User: I have an antibody Fv against an archaeal thioredoxin family protein. How does the starting design sit?

Target: MTKPKVTVFTMPQCPKCPAAKELVKQVGESLDIDIEEVDIKEDMVKGLQFGVASTPSVAVNEKLISRGEVPDREELIAQIKRAIG

Starting design: VH: DVQLQESGPSLVKPSQTLSLTCSVTGDSILVAALSWIRKFPGNRLEYMGYVDKDGDTLYNPSLKSRISITRDTSKNQYYLDLNSVTTEDTATYYCANAFLLYWGQGTLVTVSA VL: DIVLTQSPATLSVTPGNSVSLSCRASQSVYEALHWYQQKSHESPRLLIKFASELLSGIPSRFSGSGSGTDFTLSINSVETEDFGMYFCQQIMDQPRTFGGGTKLEIK

Predicted structure:
Amino acid sequence: MTKPKVTVFTMPQCPKCPAAKELVKQVGESLDIDIEEVDIKEDMVKGLQFGVASTPSVAVNEKLISRGEVPDREELIAQIKRAIG
Amino acid sequence: DVQLQESGPSLVKPSQTLSLTCSVTGDSILVAALSWIRKFPGNRLEYMGYVDKDGDTLYNPSLKSRISITRDTSKNQYYLDLNSVTTEDTATYYCANAFLLYWGQGTLVTVSA
Amino acid sequence: DIVLTQSPATLSVTPGNSVSLSCRASQSVYEALHWYQQKSHESPRLLIKFASELLSGIPSRFSGSGSGTDFTLSINSVETEDFGMYFCQQIMDQPRTFGGGTKLEIK
Repeated sequence: MTKPKVTVFTMPQCPKCPAAKELVKQVGESLDIDIEEVDIKEDMVKGLQFGVASTPSVAVNEKLISRGEVPDREELIAQIKRAIG
Repeated sequence: DVQLQESGPSLVKPSQTLSLTCSVTGDSILVAALSWIRKFPGNRLEYMGYVDKDGDTLYNPSLKSRISITRDTSKNQYYLDLNSVTTEDTATYYCANAFLLYWGQGTLVTVSA
Repeated sequence: DIVLTQSPATLSVTPGNSVSLSCRASQSVYEALHWYQQKSHESPRLLIKFASELLSGIPSRFSGSGSGTDFTLSINSVETEDFGMYFCQQIMDQPRTFGGGTKLEIK
């Protein structure tokens, strides 16, 4: 019964990153999640540990679900629900 | 310390499949996804794609019908298969982590009849 | 694909002199541009990340500047160990792409 963590990996001035952050925020208004934003310019090591190669990238717990793009809303919700169990 | 090492044949005939292995030793926590890059004669670099720790891939669209990148979690090994090669696939092939901070030494593959 | 154009293709320099290498992107990559060095018979080495951030262990004579579409790698007082190829790479869009390289050689 642990609360899923959704991590958004960004970098400065990333054009698609605001949309990815907004989507995760909106989903978090209806699903009980912890949200973290990681700037890979500031914390490259955490990006390496998740295998992040581009931004935006979104992970549910430790699984990347989108890479270099804003995730599909329905897929993000499905992945969060799978993590809840 | 993490080390990456490419291995495989140095000569491949046209129309065959080029198959390479990348072995990861040492502190593998910093290699959560493994990339393949190649350097052509004339020094042009091309990012080929990667596979992550869950087996999901991202390929360069220029290669999408010919490339396969896979992994064996039990061996800490990663594989590149490039189908239907031509002499234009002659290059030095490198494996590297996702951010290209740690690189293997590279292996030259010549495609020739 | 974002095209990175490096110039000059070859730069001949006497050790002790300073040089600047150019990388220009076909569209804005903001600051998501990295610089690599590759010496003869070696793998590429990341020198500078995000246009201007020097990696640990890289000599301070290396510096990077620029944002958007125009980027510069500068080497103050080139040393003999600096000769080789220099590549820029963008990570803003997929596929990630490299510039064509600048060969830095002894004059």

Reply: All structures and binding effects here come from computation, not measurement. Numbering is sequential along each chain, and residues without a VH or VL label belong to the target.

VH CDR2 faces the target's strand residue Arg67, forming salt bridges through VH Asp52 and VH Asp56. VH Phe99 in CDR3 rests on the helix bearing Met44 and Leu48, while VH Ala33 and VH Ala98 meet Gly51. VL covers the loops around Met11, Lys41 and Ala53. Each mutant is compared with its parent, the best design so far.

User: Tell me what VH D52K does to affinity for the target.

Reply: It lowers predicted affinity. VH Asp52 pairs with Arg67 in the parent, whereas the mutant has no reliable pose. Lysine probably turns that attraction into repulsion.

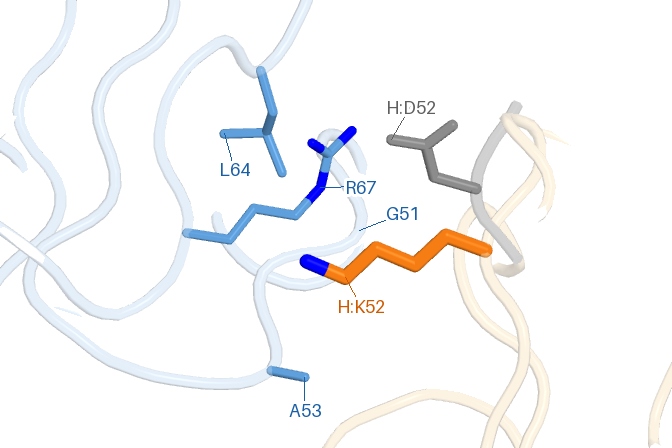
VH D52K near Leu64 and Arg67, with the old side chain gray, the new one orange and target residues blue. The close-ups each come from a single predicted structure, whose polar contacts are dashed; only those that persist from model to model count as bonds in the text.

User: I'm worried VH D56S might wreck binding. Should I be?

Reply: No, it is predicted to enhance it. Serine gives up the salt bridge but still lies against Arg67, and VH Asp54 takes over the pairing. Three nearby aspartates may be more than one arginine needs. This mutant becomes the parent.

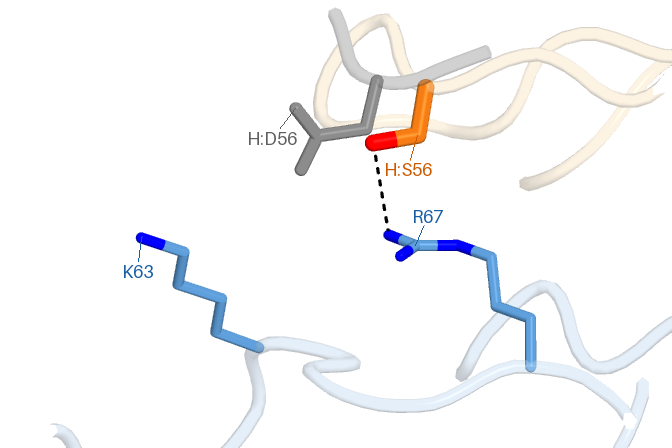
VH D56S with Lys63 and Arg67.

User: Could you check whether VH D54Q with VL Q94P makes a stronger partner than the parent?

Reply: No, a far weaker one in the model, with no dependable placement. Glutamine removes the charge pairing VH Asp54 with Arg67. VL Gln94 only grazes Ala53 and Ser54, but proline could distort its loop. Either mutation may be responsible.

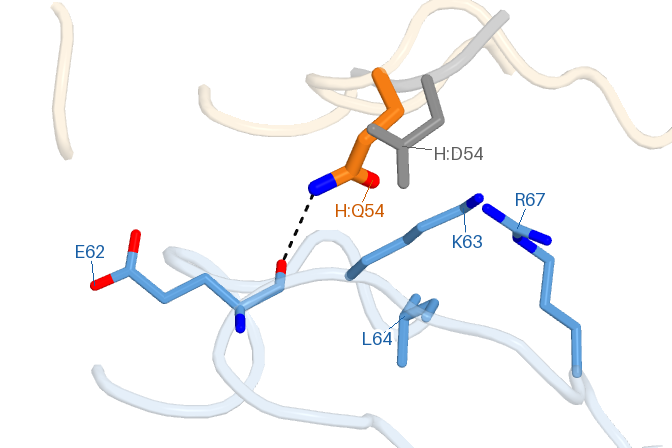
VH D54Q with Lys63 and Arg67.

User: Explain briefly how VL R96H changes binding.

Reply: It boosts predicted binding and is kept. Histidine preserves the arginine's hydrogen bond to the Ala53 backbone, though not its packing, and VL Gln94 now bonds to that backbone too. A shorter, mostly neutral side chain may suit this uncharged loop better.

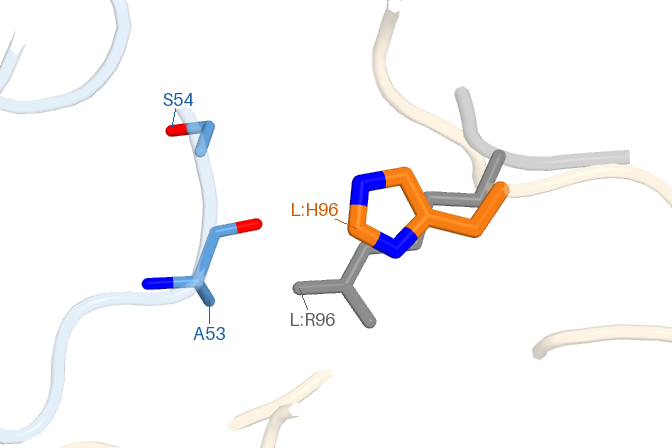
VL R96H with Ala53 and Ser54.

User: What does VH F99L with VL E31L do to affinity?

Reply: It raises computed affinity, and both carry forward. VH Leu99 keeps the phenylalanine's contacts with Met44, Leu48 and Ala53 but drops Ile40 and Val52. VL Leu31 stays on Pro12 without the glutamate's salt bridge to Lys41. VL Gln94 shifts its hydrogen bond to Ser54. These contacts don't readily explain the gain, and neither mutation can claim it alone.

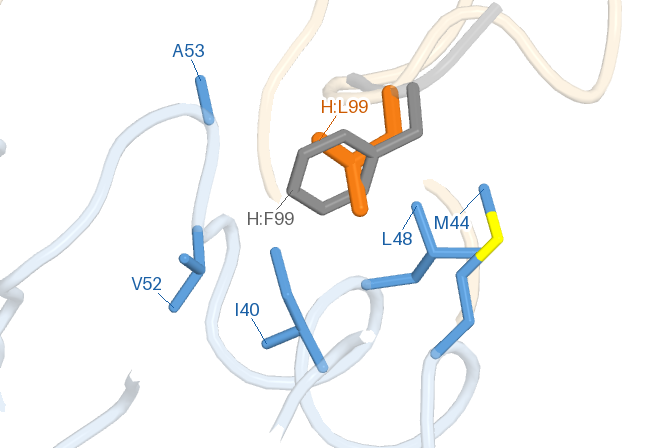
VH F99L among Ile40, Met44, Leu48 and Ala53.

User: Should I worry about VH A33G/L99Y?

Reply: Yes, binding is predicted to worsen sharply, and the model finds no convincing pose. Glycine removes the methyl group resting on Gly51, while tyrosine brings a ring and a hydroxyl to the greasy Met44 and Leu48 patch. Either could spoil the fit.

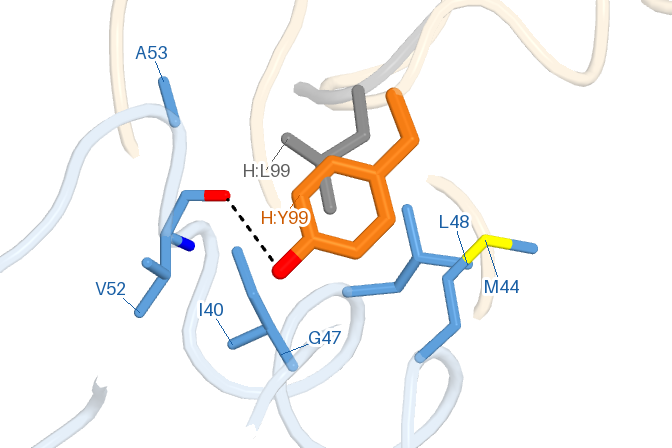
VH L99Y among Met44, Leu48 and Val52.

User: Does VL S52D give the target a stronger partner?

Reply: No, a roughly equivalent one by prediction, so the parent stays. The serine has no lasting contact, and aspartate adds a salt bridge to Lys41. Surface ion pairs often barely repay the cost of shedding water, which may apply here.

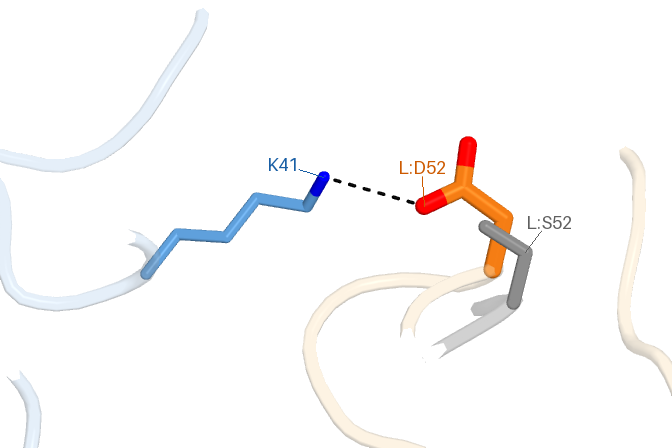
VL S52D with Lys41.

User: How does VH A98G change binding?

Reply: It erodes modelled binding. Alanine packs against Gly51 and Ala53, whereas glycine only brushes Val52 and Ala53. The hydrogen bond from VL Gln94 to Ser54 also goes. The methyl probably fills a small space and steadies CDR3.

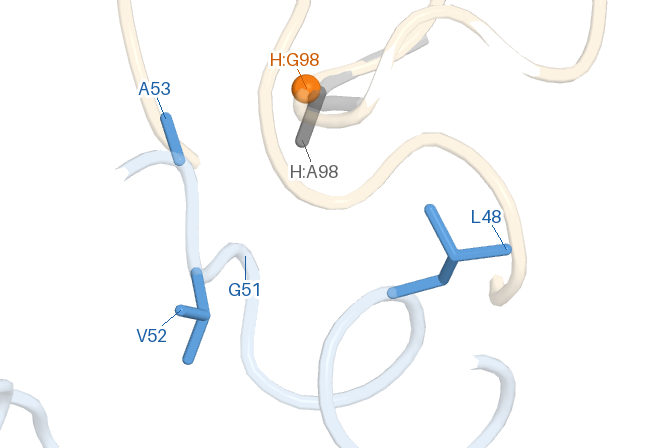
VH A98G with Gly51, Val52 and Ala53.

User: Tell me what VH D52L with VL F50Y does to affinity.

Reply: Predicted affinity falls steeply, and the pose becomes uncertain. Leucine cannot replace the VH Asp52 salt bridge to Arg67. Tyrosine adds a hydroxyl where VL Phe50 nestles against Met11, Ile40 and Lys41. The lost acid fits the lysine result at VH 52, but the tyrosine may also contribute.

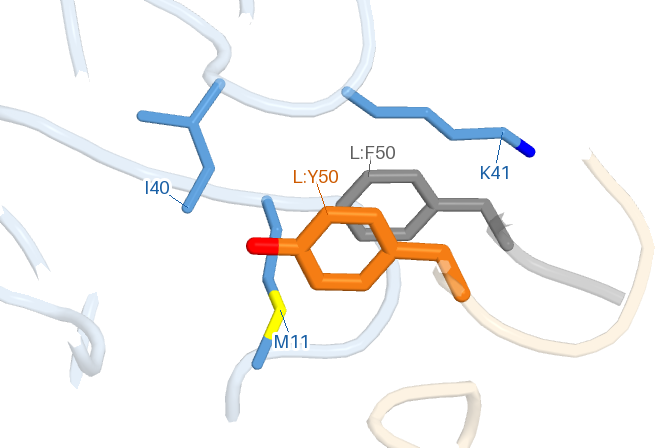
VL F50Y with Met11, Ile40 and Lys41.

User: Might VH A32G wreck binding?

Reply: No, it seems to leave predicted binding alone, and it isn't kept. Alanine's packing on the target's Gln49 and Phe50 gives way to a backbone-to-backbone hydrogen bond with Leu48, plausibly an even trade.

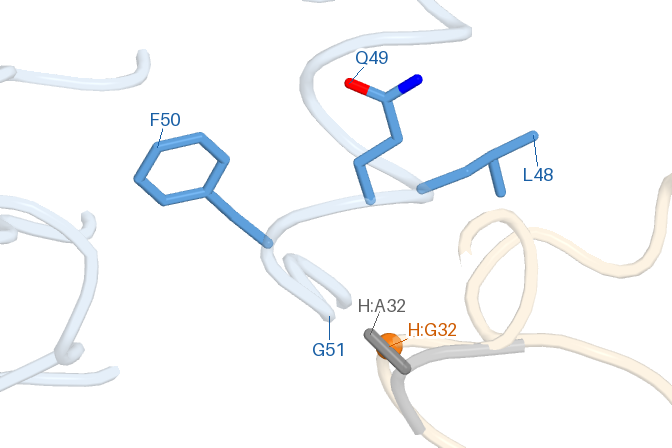
VH A32G with Leu48, Gln49 and Phe50.

User: Could you check whether VH D54E with VL Y30R/E53I makes a stronger partner?

Reply: No, the prediction is about level, so the parent stands. VH Glu54 leaves Arg67 to lie against Lys63. VL Arg30 trades the tyrosine's Pro15 contact for a hydrogen bond to the Gln13 backbone. VL Ile53 still touches Lys41, losing both that salt bridge and an unfavorable approach to Glu42. Gains and losses may cancel, but neither salt bridge looks indispensable.

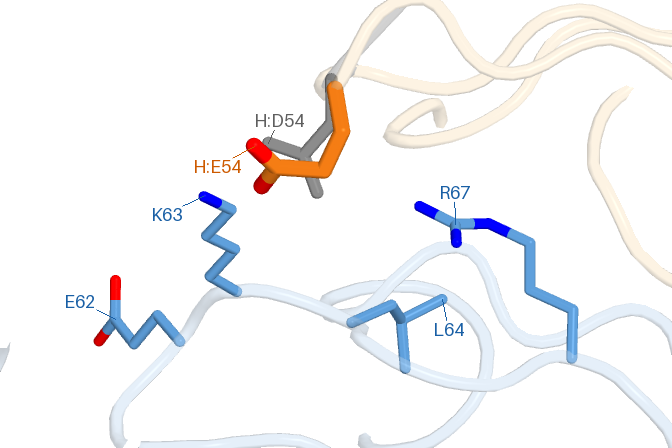
VH D54E with Lys63 and Arg67.

User: Explain how VH A32E/A33P changes binding.

Reply: It severely erodes predicted binding, leaving no trustworthy pose. The two alanines sit against Gln49, Phe50 and Gly51 of the target. Glutamate may be too large or too charged there, and proline may bend CDR1 out of shape.

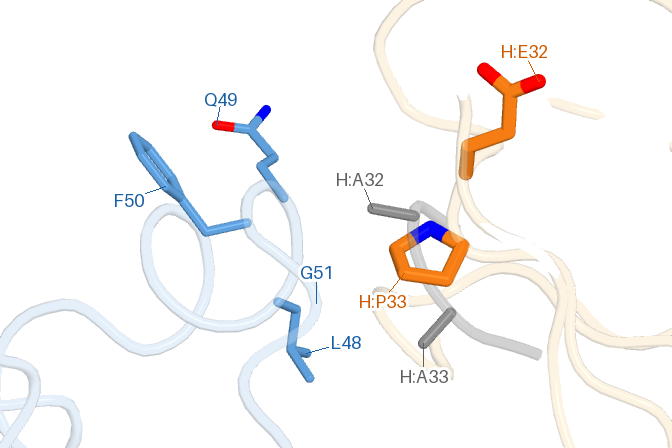
VH A32E/A33P with Gln49, Phe50 and Gly51.

User: What does VL Y30D/F50M/Q94N do to affinity?

Reply: It lowers it greatly in the model, which cannot place the Fv with confidence. The mutant loses a ring on Gln13 and Pro15 and another on Met11, Ile40 and Lys41, and shortens the side chain that bonds to Ser54. Their separate costs are unknown.

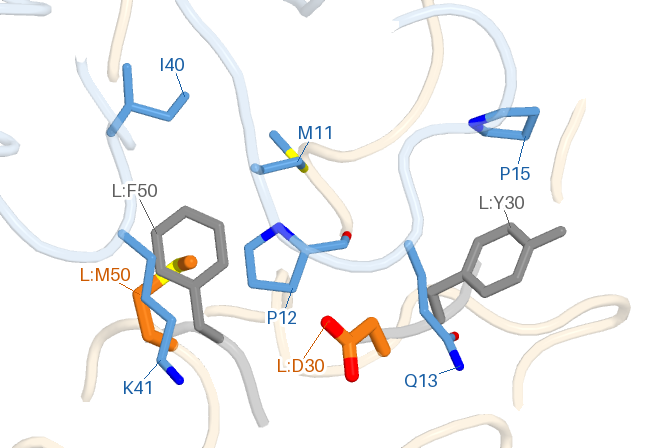
VL Y30D/F50M with Met11, Gln13, Pro15, Ile40 and Lys41.

User: I'm worried about VH I29S/A33L/S56V. Should I be?

Reply: No, binding is predicted to improve, making this the new parent. VH Ser29 largely withdraws from Gln49. VH Leu33 covers Gly51 as alanine did, and VH Val56 lies on Arg67 without the hydrogen bond serine makes in the parent. Larger nonpolar groups may fit well over a glycine and along an arginine's hydrocarbon stem, though the credit cannot be divided.

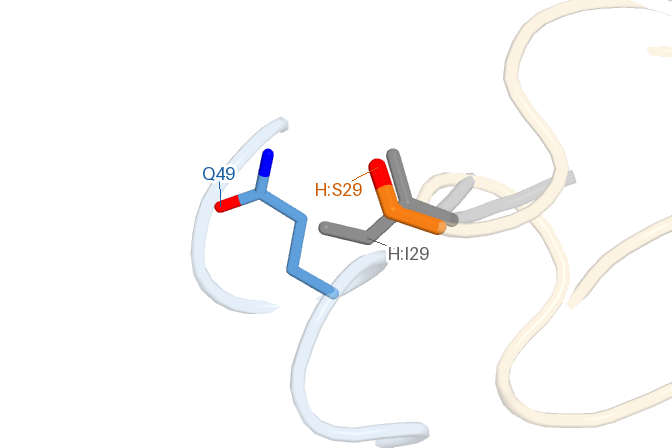
VH I29S with Gln49.

User: Does VH A32G with VL S52D make a stronger partner than this parent?

Reply: No, a comparable one by computation, and neither is kept. Glycine again swaps side-chain packing for a backbone bond to Leu48. VL Asp52 reaches Lys41, which the serine doesn't, but VL Glu53 loses its own salt bridge there. The acids seem to substitute for each other.

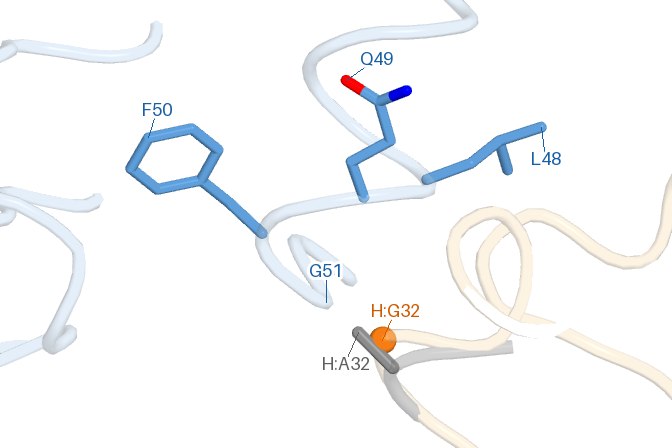
VH A32G with Leu48, Gln49 and Phe50.

User: Briefly, how does VH S28V change binding?

Reply: It leaves predicted binding about as is. Neither serine nor valine makes steady contact with the target, so there is little to gain, and serine stays.

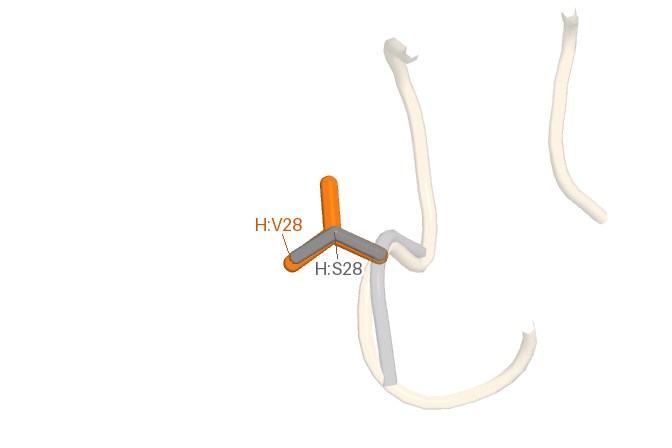
VH S28V, with no target residue close enough to draw.

User: Tell me what VH D52E with VL L31E does to affinity.

Reply: It lowers expected affinity. VH Glu52 keeps the Arg67 salt bridge, and VL Glu31 exchanges leucine's Gln13 contact for a salt bridge to Lys41. However, VH Lys53 loses its hold on the target's Phe50 and the Glu62 backbone. The longer acid may displace CDR2, or the loss of the leucine may be what hurts.

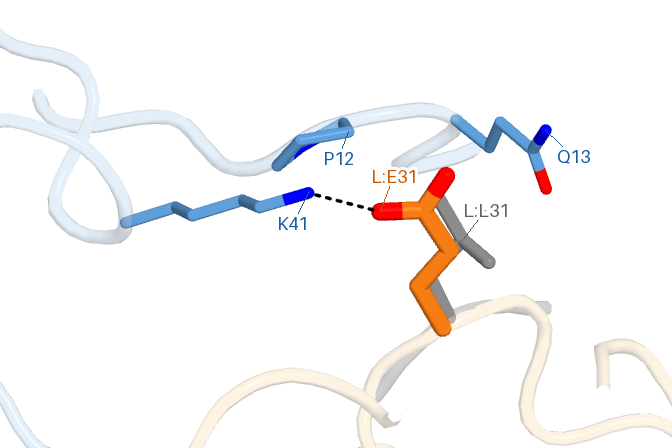
VL L31E with Pro12, Gln13 and Lys41.

User: Should I worry that VH L33Q/N97V with VL F50E might wreck binding?

Reply: Yes, predicted binding is far worse, with no credible pose. Glutamine puts a polar group over Gly51, and valine replaces an asparagine that hardly reaches Leu48. Glutamate substitutes a charge for the ring on Met11, Pro12, Ile40 and Lys41. Losing nonpolar packing is a plausible cause, though no mutation is isolated.

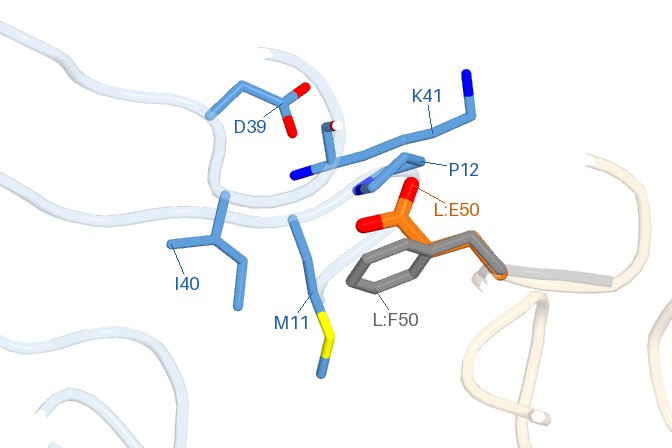
VL F50E, laid onto the parent's pose, with Met11, Ile40 and Lys41.

User: Which design comes out best overall?

Reply: The one carrying VH I29S/A33L/D56V/F99L and VL E31L/R96H. Its predicted binding is far better than the start's, and its interface is modelled with confidence.

Final design: VH: DVQLQESGPSLVKPSQTLSLTCSVTGDSSLVALLSWIRKFPGNRLEYMGYVDKDGVTLYNPSLKSRISITRDTSKNQYYLDLNSVTTEDTATYYCANALLLYWGQGTLVTVSA VL: DIVLTQSPATLSVTPGNSVSLSCRASQSVYLALHWYQQKSHESPRLLIKFASELLSGIPSRFSGSGSGTDFTLSINSVETEDFGMYFCQQIMDQPHTFGGGTKLEIK

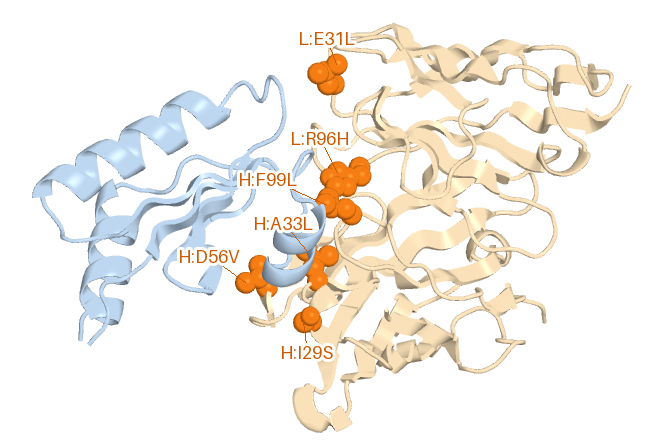
The whole final complex, with the target pale blue, the binder pale orange and side chains that differ from the start as orange spheres.

User: So what does this target want from a binder?

Reply: At Arg67, the predictions favor aspartate at VH 52, supported by VH Asp54, with an uncharged residue such as valine at VH 56. Every mutant replacing VH Asp52 fares worse, although only lysine appears alone.

In the middle, they favor nonpolar packing: VH Leu33 and VH Ala98 over Gly51, and VH Leu99 on Ile40, Met44 and Leu48. Alanine or glycine suits VH 32. Along the Ala53 and Ser54 loop, they favor hydrogen bonds from VL His96 and VL Gln94. The best design also keeps VL Leu31 on Gln13 and VL Phe50 on Met11 and Ile40. Every mutant lacking that phenylalanine fares far worse, though always with other mutations present.

The predictions argue against a positive charge at VH 52 and glycine at VH 98, and, less certainly, against prolines in the contact loops or polar groups on the nonpolar patches. Adding salt bridges to Lys41 brings no predicted gain.